User: The target is a DUF3558 domain-containing protein from Cellulomonas.

Target sequence: MRAPLWGLAALLLSASLAGCTSSTEEEPMPTQIPSQPAAEADLVCGMDRSDVETAMGLEVGRVEGDLETTDADGKRTCDIWPTDTSLVDGAMLFVSVQPASSTEGVKLRAEVDGTATGVTDPTVRYQDLDGAAWSGSVGASSVVFVGDQVVSLTSTWKGDGRDPLKDLPALSSQVAASQELEG

Starting nanobody, numbered sequentially like the target: QVQLVESGGGLVQAGGSLRLSCAVSGRISSGLFIGWFRQAPGKEREFVAGIIWSQSTSYVADSAKGRFTISRDNAKNSVYLQMDSLKPEDTALYYCAAGRVVFIDNPLPPSRYDYWGQGTQVTVSS

This is the structural model for those sequences.
């Protein structure tokens, strides 16, 4: 069953409805985080520092790890703390990249696909990425498969008005780009 | 390739205290979550408390709230479970376990923990 898109366009031409939707006096808010870091961006854990700061609402401070040093299973990890630890006492964002064929990668695939037993189903499966996210009351966990790798992001914090379910997949794409992963 | 060794169990009178230690060695991954579980004879393992390795955020099961505190000392690669006001119902084999952080608000079920210690016995006499 298909409604003609012309009907909807005609409704938009009725202009009386467009007064609210074409008005730009609302929606100043959520800057969308790009899926690529800016050219010459200052990168932190493979992500544009300013985009991380937008998502978290906090300045990036201490970083532990890097995405270049791999363990025996091919995993690399990078954790981010804010500069102001009085607001968040601990790391605010955890990043890992590892082979999809690793022990953890196989478990993550089952969890994303909903075939794992005894675990919570994803809050959302991404439409434009091979992955999923799970929301908490503050942050979220995001898992995205790219090529033969899996990119995992877990945030324990978020900036006011931010949606981690949109921010984390965009940041995951930045990690994949900086790691030159091919999906 | 994470190894976990528990210590600090023993026999204690009801109302007493014990401090369990979990020594963590091997590769400590980003987002490592350390949990304490316990298993009484004939019962399933149950979550007691957990902490994210790289931050101070902790979770304590309702049965332990107000009595048990979890903490970590990254310089000694250790996680501690301080157990106060112990009751005979706390008698169990206590396990330390490690998995990845995925859900901030809910403790993960045992199947999400890839590494387990051998356990340390806690016995609370009346």

Reply: Every structure and binding effect here is a computed prediction, not a measurement.

User: The first candidate changes the binder's threonine 57 to isoleucine, phenylalanine 103 to arginine, isoleucine 104 to leucine and proline 107 to serine. Would it bind the target better or worse than the starting design?

Reply: Better, by prediction, so this candidate becomes the incumbent. In CDR3, Arg103 keeps phenylalanine's packing against target Trp134 and adds a salt bridge to Glu111. Leu104 trades packing on target Thr156 for a backbone hydrogen bond to Ser141, while CDR2's Ile57 takes over Thr156. Ser107 makes no lasting contact. The pose shifts, and no substitution can take sole credit.

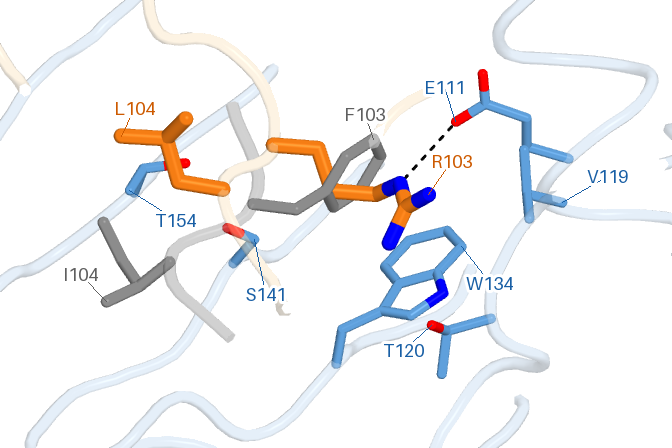
Phenylalanine 103 to arginine and isoleucine 104 to leucine near target Glu111, Trp134 and Ser141, with old side chains gray, new ones orange and target residues blue. Dashes in these pictures mark polar contacts in a single prediction; some don't hold up in repeat predictions, and the text doesn't count them.

User: Suppose we introduce arginine 100 to glycine and valine 102 to lysine. What happens to binding?

Reply: It would probably weaken sharply, with no reliable pose predicted. Both sit in CDR3. Arg100 pairs with target Asp79 and hydrogen-bonds to Ser96 and the Val95 backbone, which a glycine cannot reach. Val102 rests against the target's helix at Glu104 and Leu108, where a long, charged lysine may fit poorly.

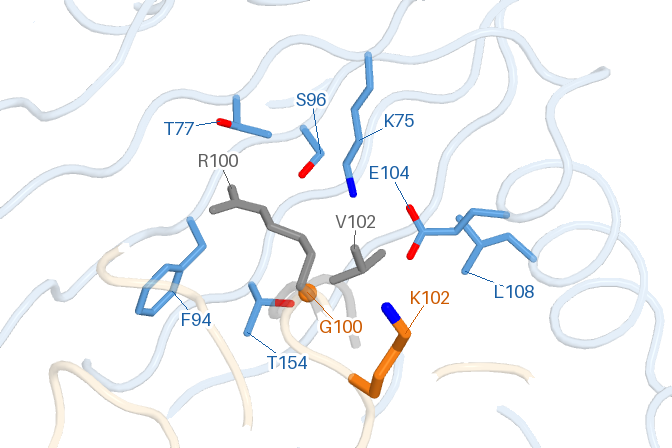
Arginine 100 to glycine and valine 102 to lysine near target Ser96, Glu104 and Leu108.

User: Good or bad for binding: serine 30 to aspartate, glycine 31 to aspartate and arginine 112 to glutamate?

Reply: Very bad, as modelled; no convincing complex forms. In CDR1, Ser30 hydrogen-bonds to target Glu64 and Asp79, and Gly31's backbone also bonds to Asp79. CDR3's Arg112 pairs with target Glu111. Each substitution puts an acid beside an acid, so repulsion is a likely cause.

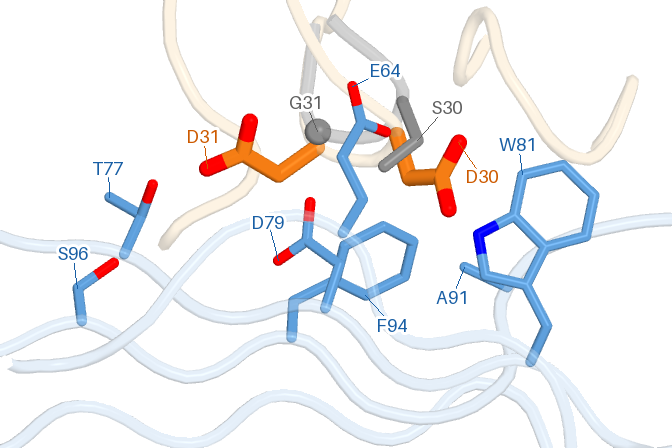
Serine 30 to aspartate and glycine 31 to aspartate near target Glu64 and Asp79.

User: How should a candidate with isoleucine 57 to tyrosine, arginine 100 to tyrosine, arginine 103 to tyrosine and serine 111 to asparagine rank against the incumbent?

Reply: Below it in predicted binding. The pose shifts and the salt bridges to target Asp79 and Glu111 from these arginines vanish. Tyr103 still lies against target Trp134, but Tyr100 only grazes the surface and Tyr57 loses Thr156. Asn111 retains a backbone bond to target Lys107. Aromatic bulk seems a poor exchange for charge pairing.

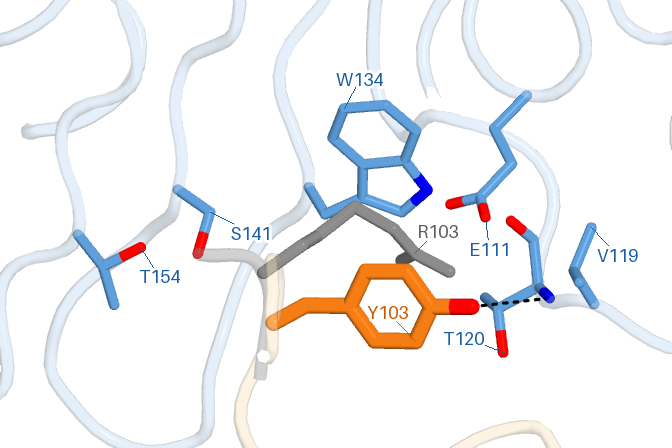
Arginine 103 to tyrosine near target Glu111, Thr120 and Trp134.

User: Would you expect serine 54 to aspartate and valine 102 to isoleucine to help engagement?

Reply: No, they are predicted to hinder it. CDR2's Ser54 sits against target Trp81, whereas Asp54 loses that contact and brings its charge near Glu64. Ile102 gains a backbone bond to target Ser141 but gives up valine's packing against the helix. Either change could be responsible.

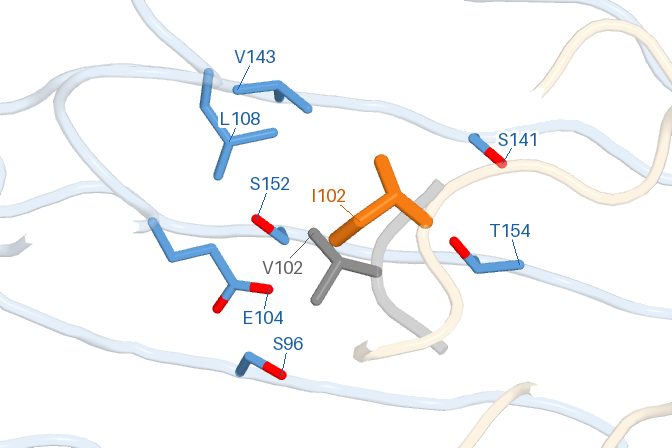
Valine 102 to isoleucine near target Glu104, Leu108 and Ser141.

User: Do serine 30 to leucine and proline 109 to valine reduce affinity?

Reply: Yes, predicted affinity falls steeply, and the pose becomes uncertain. Leucine lacks the hydroxyl that Ser30 offers target Glu64 and Asp79. Pro109 leans on target Val119, and replacing its ring may also loosen CDR3.

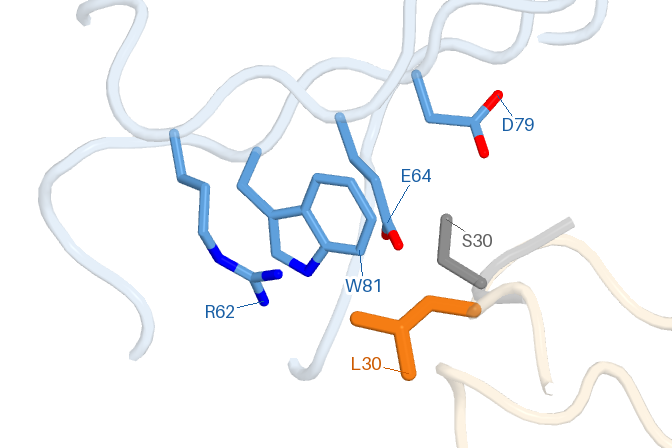
Serine 30 to leucine near target Glu64, Asp79 and Trp81.

User: Would a candidate with arginine 100 to isoleucine, arginine 103 to tyrosine and aspartate 105 to glutamine bind better or worse than the incumbent?

Reply: Much worse, in the prediction, with no dependable placement. Asp105 only brushes target Thr120, so the likelier cost is again losing the arginines that pair with target Asp79 and Glu111.

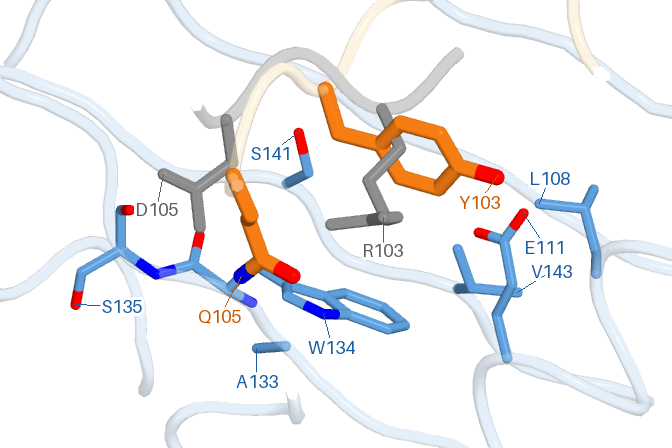
Arginine 103 to tyrosine and aspartate 105 to glutamine near target Glu111 and Trp134.

User: Suppose aspartate 105 to proline and leucine 108 to aspartate go in. What then?

Reply: Binding is expected to improve, making this the new incumbent. Pro105 settles against target Thr120, which aspartate hardly reaches, and may stiffen CDR3. The binder's Leu108 has no stable contact, and Asp108 lands near target Glu111, a like-charge pairing that does not explain the gain.

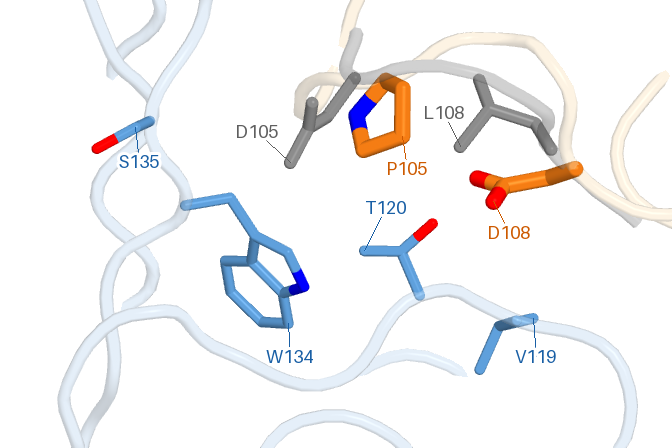
Aspartate 105 to proline and leucine 108 to aspartate near target Val119 and Thr120.

User: Good or bad: serine 30 to methionine and proline 105 to asparagine?

Reply: Very bad, by prediction; the binder finds no trustworthy pose. Methionine, like leucine, puts a larger, greasy side chain where Ser30 bonds to the target's acids. Asn105 also removes the proline ring that meets target Thr120.

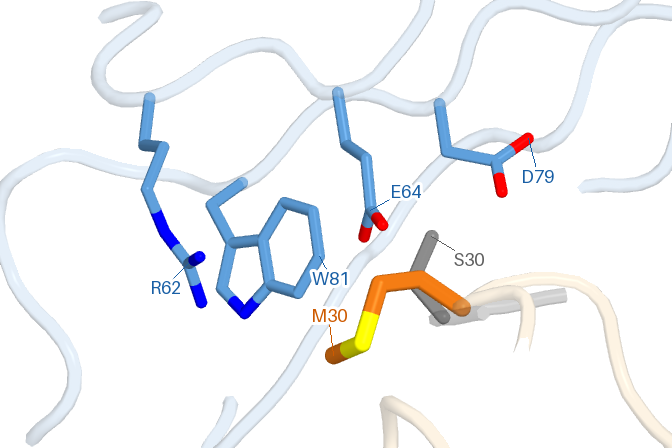
Serine 30 to methionine near target Glu64, Asp79 and Trp81.

User: Where would serine 56 to alanine with tyrosine 59 to arginine rank?

Reply: Below the incumbent in modelled binding. Both are at the interface's fringe in CDR2. Ala56 skims target Asp89 as serine does, and Arg59 loses tyrosine's faint contact with Thr156. Those small differences explain little, though elsewhere binder Gln55 leaves target Gly90 and binder Val102 leaves target Leu108.

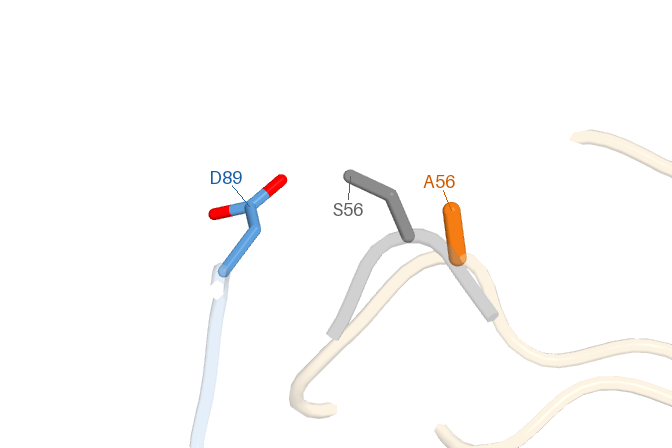
Serine 56 to alanine beside target Asp89.

User: Would you expect serine 56 to alanine, arginine 100 to leucine and arginine 112 to lysine to help?

Reply: No, they should hinder engagement severely, and the prediction leaves no credible pose. Ser56 is peripheral, and Lys112 keeps the charge that faces target Glu111, though with less reach. I suspect Leu100 most, since its side chain can form none of arginine's bonds to target Asp79, Val95 and Ser96.

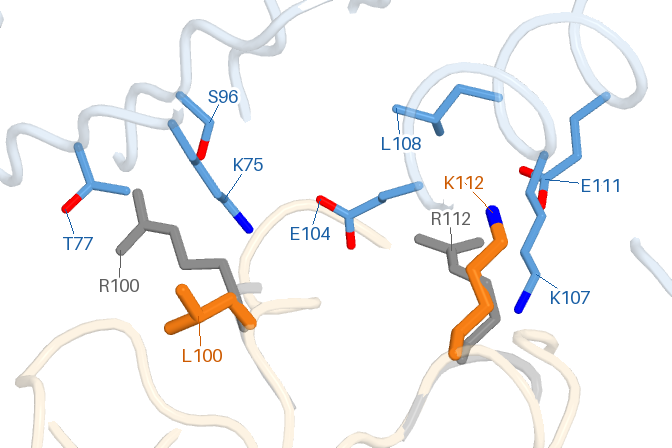
Arginine 100 to leucine and arginine 112 to lysine near target Ser96 and Glu111.

User: Do glycine 31 to phenylalanine, arginine 100 to lysine and leucine 104 to phenylalanine reduce affinity?

Reply: Yes, greatly, as computed, and the docking is unresolved. Lys100 keeps the charge but lacks arginine's broad hydrogen-bonding head. Phe31 puts a nonpolar ring where glycine's backbone meets target Asp79, and Phe104 may crowd leucine's place beside Ser141 and Thr154. Their effects cannot be separated.

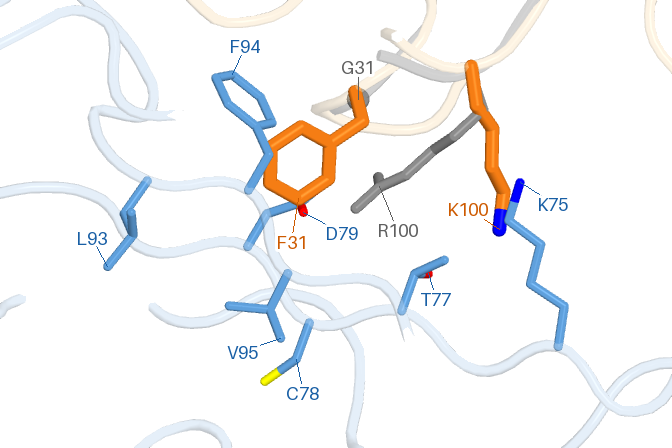
Glycine 31 to phenylalanine and arginine 100 to lysine near target Thr77, Asp79 and Phe94.

User: Better or worse than the incumbent: glutamine 55 to glycine, isoleucine 57 to threonine and arginine 103 to phenylalanine?

Reply: Predicted binding is worse. CDR2's Gln55 hydrogen-bonds to target Ala91 and Thr156, while Gly55 only grazes Asp89 and Gly90, although binder Ser56 gains a backbone bond to Asp89. Thr57 lets go of Thr156, and Phe103 loses the bridge to target Glu111 and most packing on Trp134. Those two reversions undo part of the first improvement, plausibly contributing.

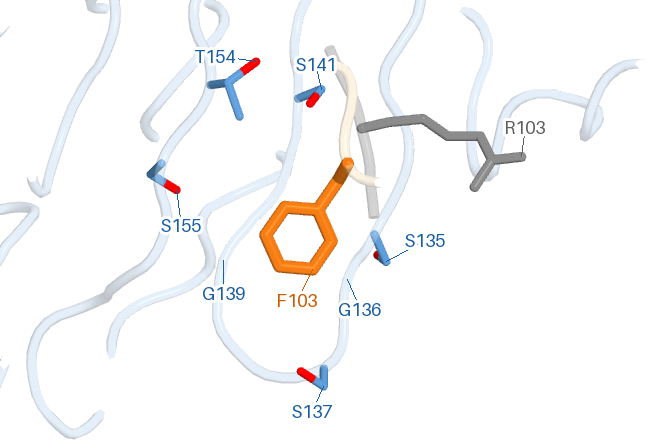
Arginine 103 to phenylalanine near target Ser135, Ser141 and Thr154.

User: Suppose we make glutamine 55 to glycine, leucine 104 to isoleucine, proline 105 to aspartate and arginine 112 to glutamate. What happens?

Reply: Binding is expected to weaken drastically, without a well-defined pose. Glu112 turns attraction to target Glu111 into likely repulsion. Gly55 drops glutamine's side-chain bonds, and the reversions at 104 and 105 may disturb packing against target Thr154 and Thr120.

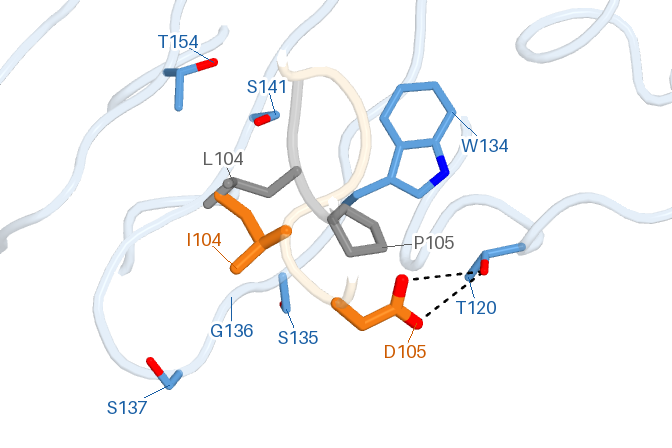
Leucine 104 to isoleucine and proline 105 to aspartate near target Thr120, Ser141 and Thr154.

User: Good or bad: glycine 31 to arginine, glutamine 55 to glycine and valine 101 to isoleucine?

Reply: Very good, by prediction, and it replaces the incumbent. The pose shifts. Where glycine offers only a backbone bond, Arg31 forms a salt bridge with target Asp79, bonds to Val95 and Ser96, and lies against Thr77 and Phe94. It inherits Arg100's site, and Arg100 now pairs with target Glu104.

Gly55 bonds backbone to backbone with target Asp89, which framework Arg72 also reaches. Ile101 keeps valine's contact with target Thr154 but leaves Phe94. Arg31 looks like the main contributor, though it is never tested alone. Gly55 also appears in losing candidates, so its value may depend on context.

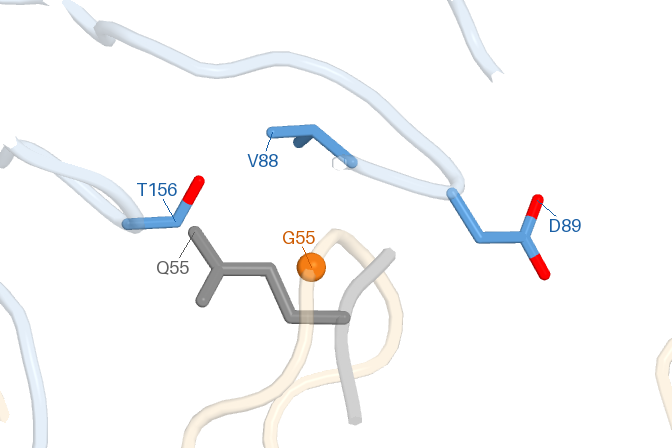
Glutamine 55 to glycine near target Val88, Asp89 and Thr156.

User: Which design is best overall?

Reply: That last candidate, predicted to bind far better than the start, with a confidently modelled interface. It carries Arg31, Gly55, Ile57, Ile101, Arg103, Leu104, Pro105, Ser107 and Asp108.

Final sequence: QVQLVESGGGLVQAGGSLRLSCAVSGRISSRLFIGWFRQAPGKEREFVAGIIWSGSISYVADSAKGRFTISRDNAKNSVYLQMDSLKPEDTALYYCAAGRIVRLPNSDPPSRYDYWGQGTQVTVSS

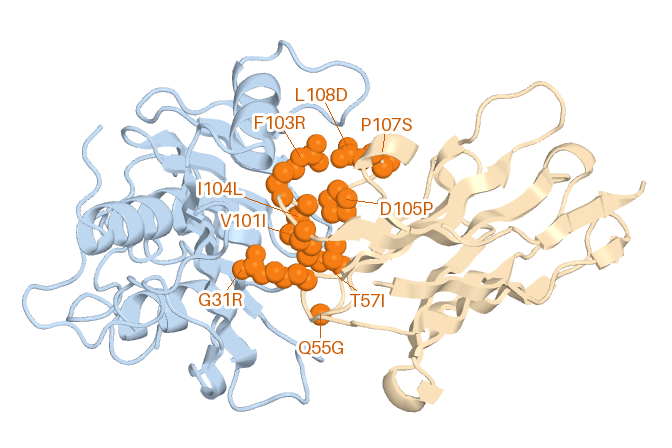
The final complex, target pale blue and binder pale orange, with side chains that differ from the start as orange spheres.

User: What does this target want from a binder?

Reply: The predictions favor arginines facing its acids: binder position 31 at Asp79, 100 at Glu104, 103 and 112 at Glu111, and 72 at Asp89. Between them, they favor aliphatic packing, with binder Ile57 on target Thr156, Ile101 and Leu104 on Thr154, Val102 on Leu108, and Pro109 on Val119. Small residues suit binder positions 30, 54 and, in the final pose, 55, and proline appears to suit 105.

They disfavor acids at binder positions 30, 31, 54 and 112, larger side chains at 30, aromatics at 103, and every replacement tried for Arg100, even lysine. Acids are not excluded everywhere, since Asp108 ends up hydrogen-bonded to target Thr120. Because the substitutions all come in groups, each preference remains an inference.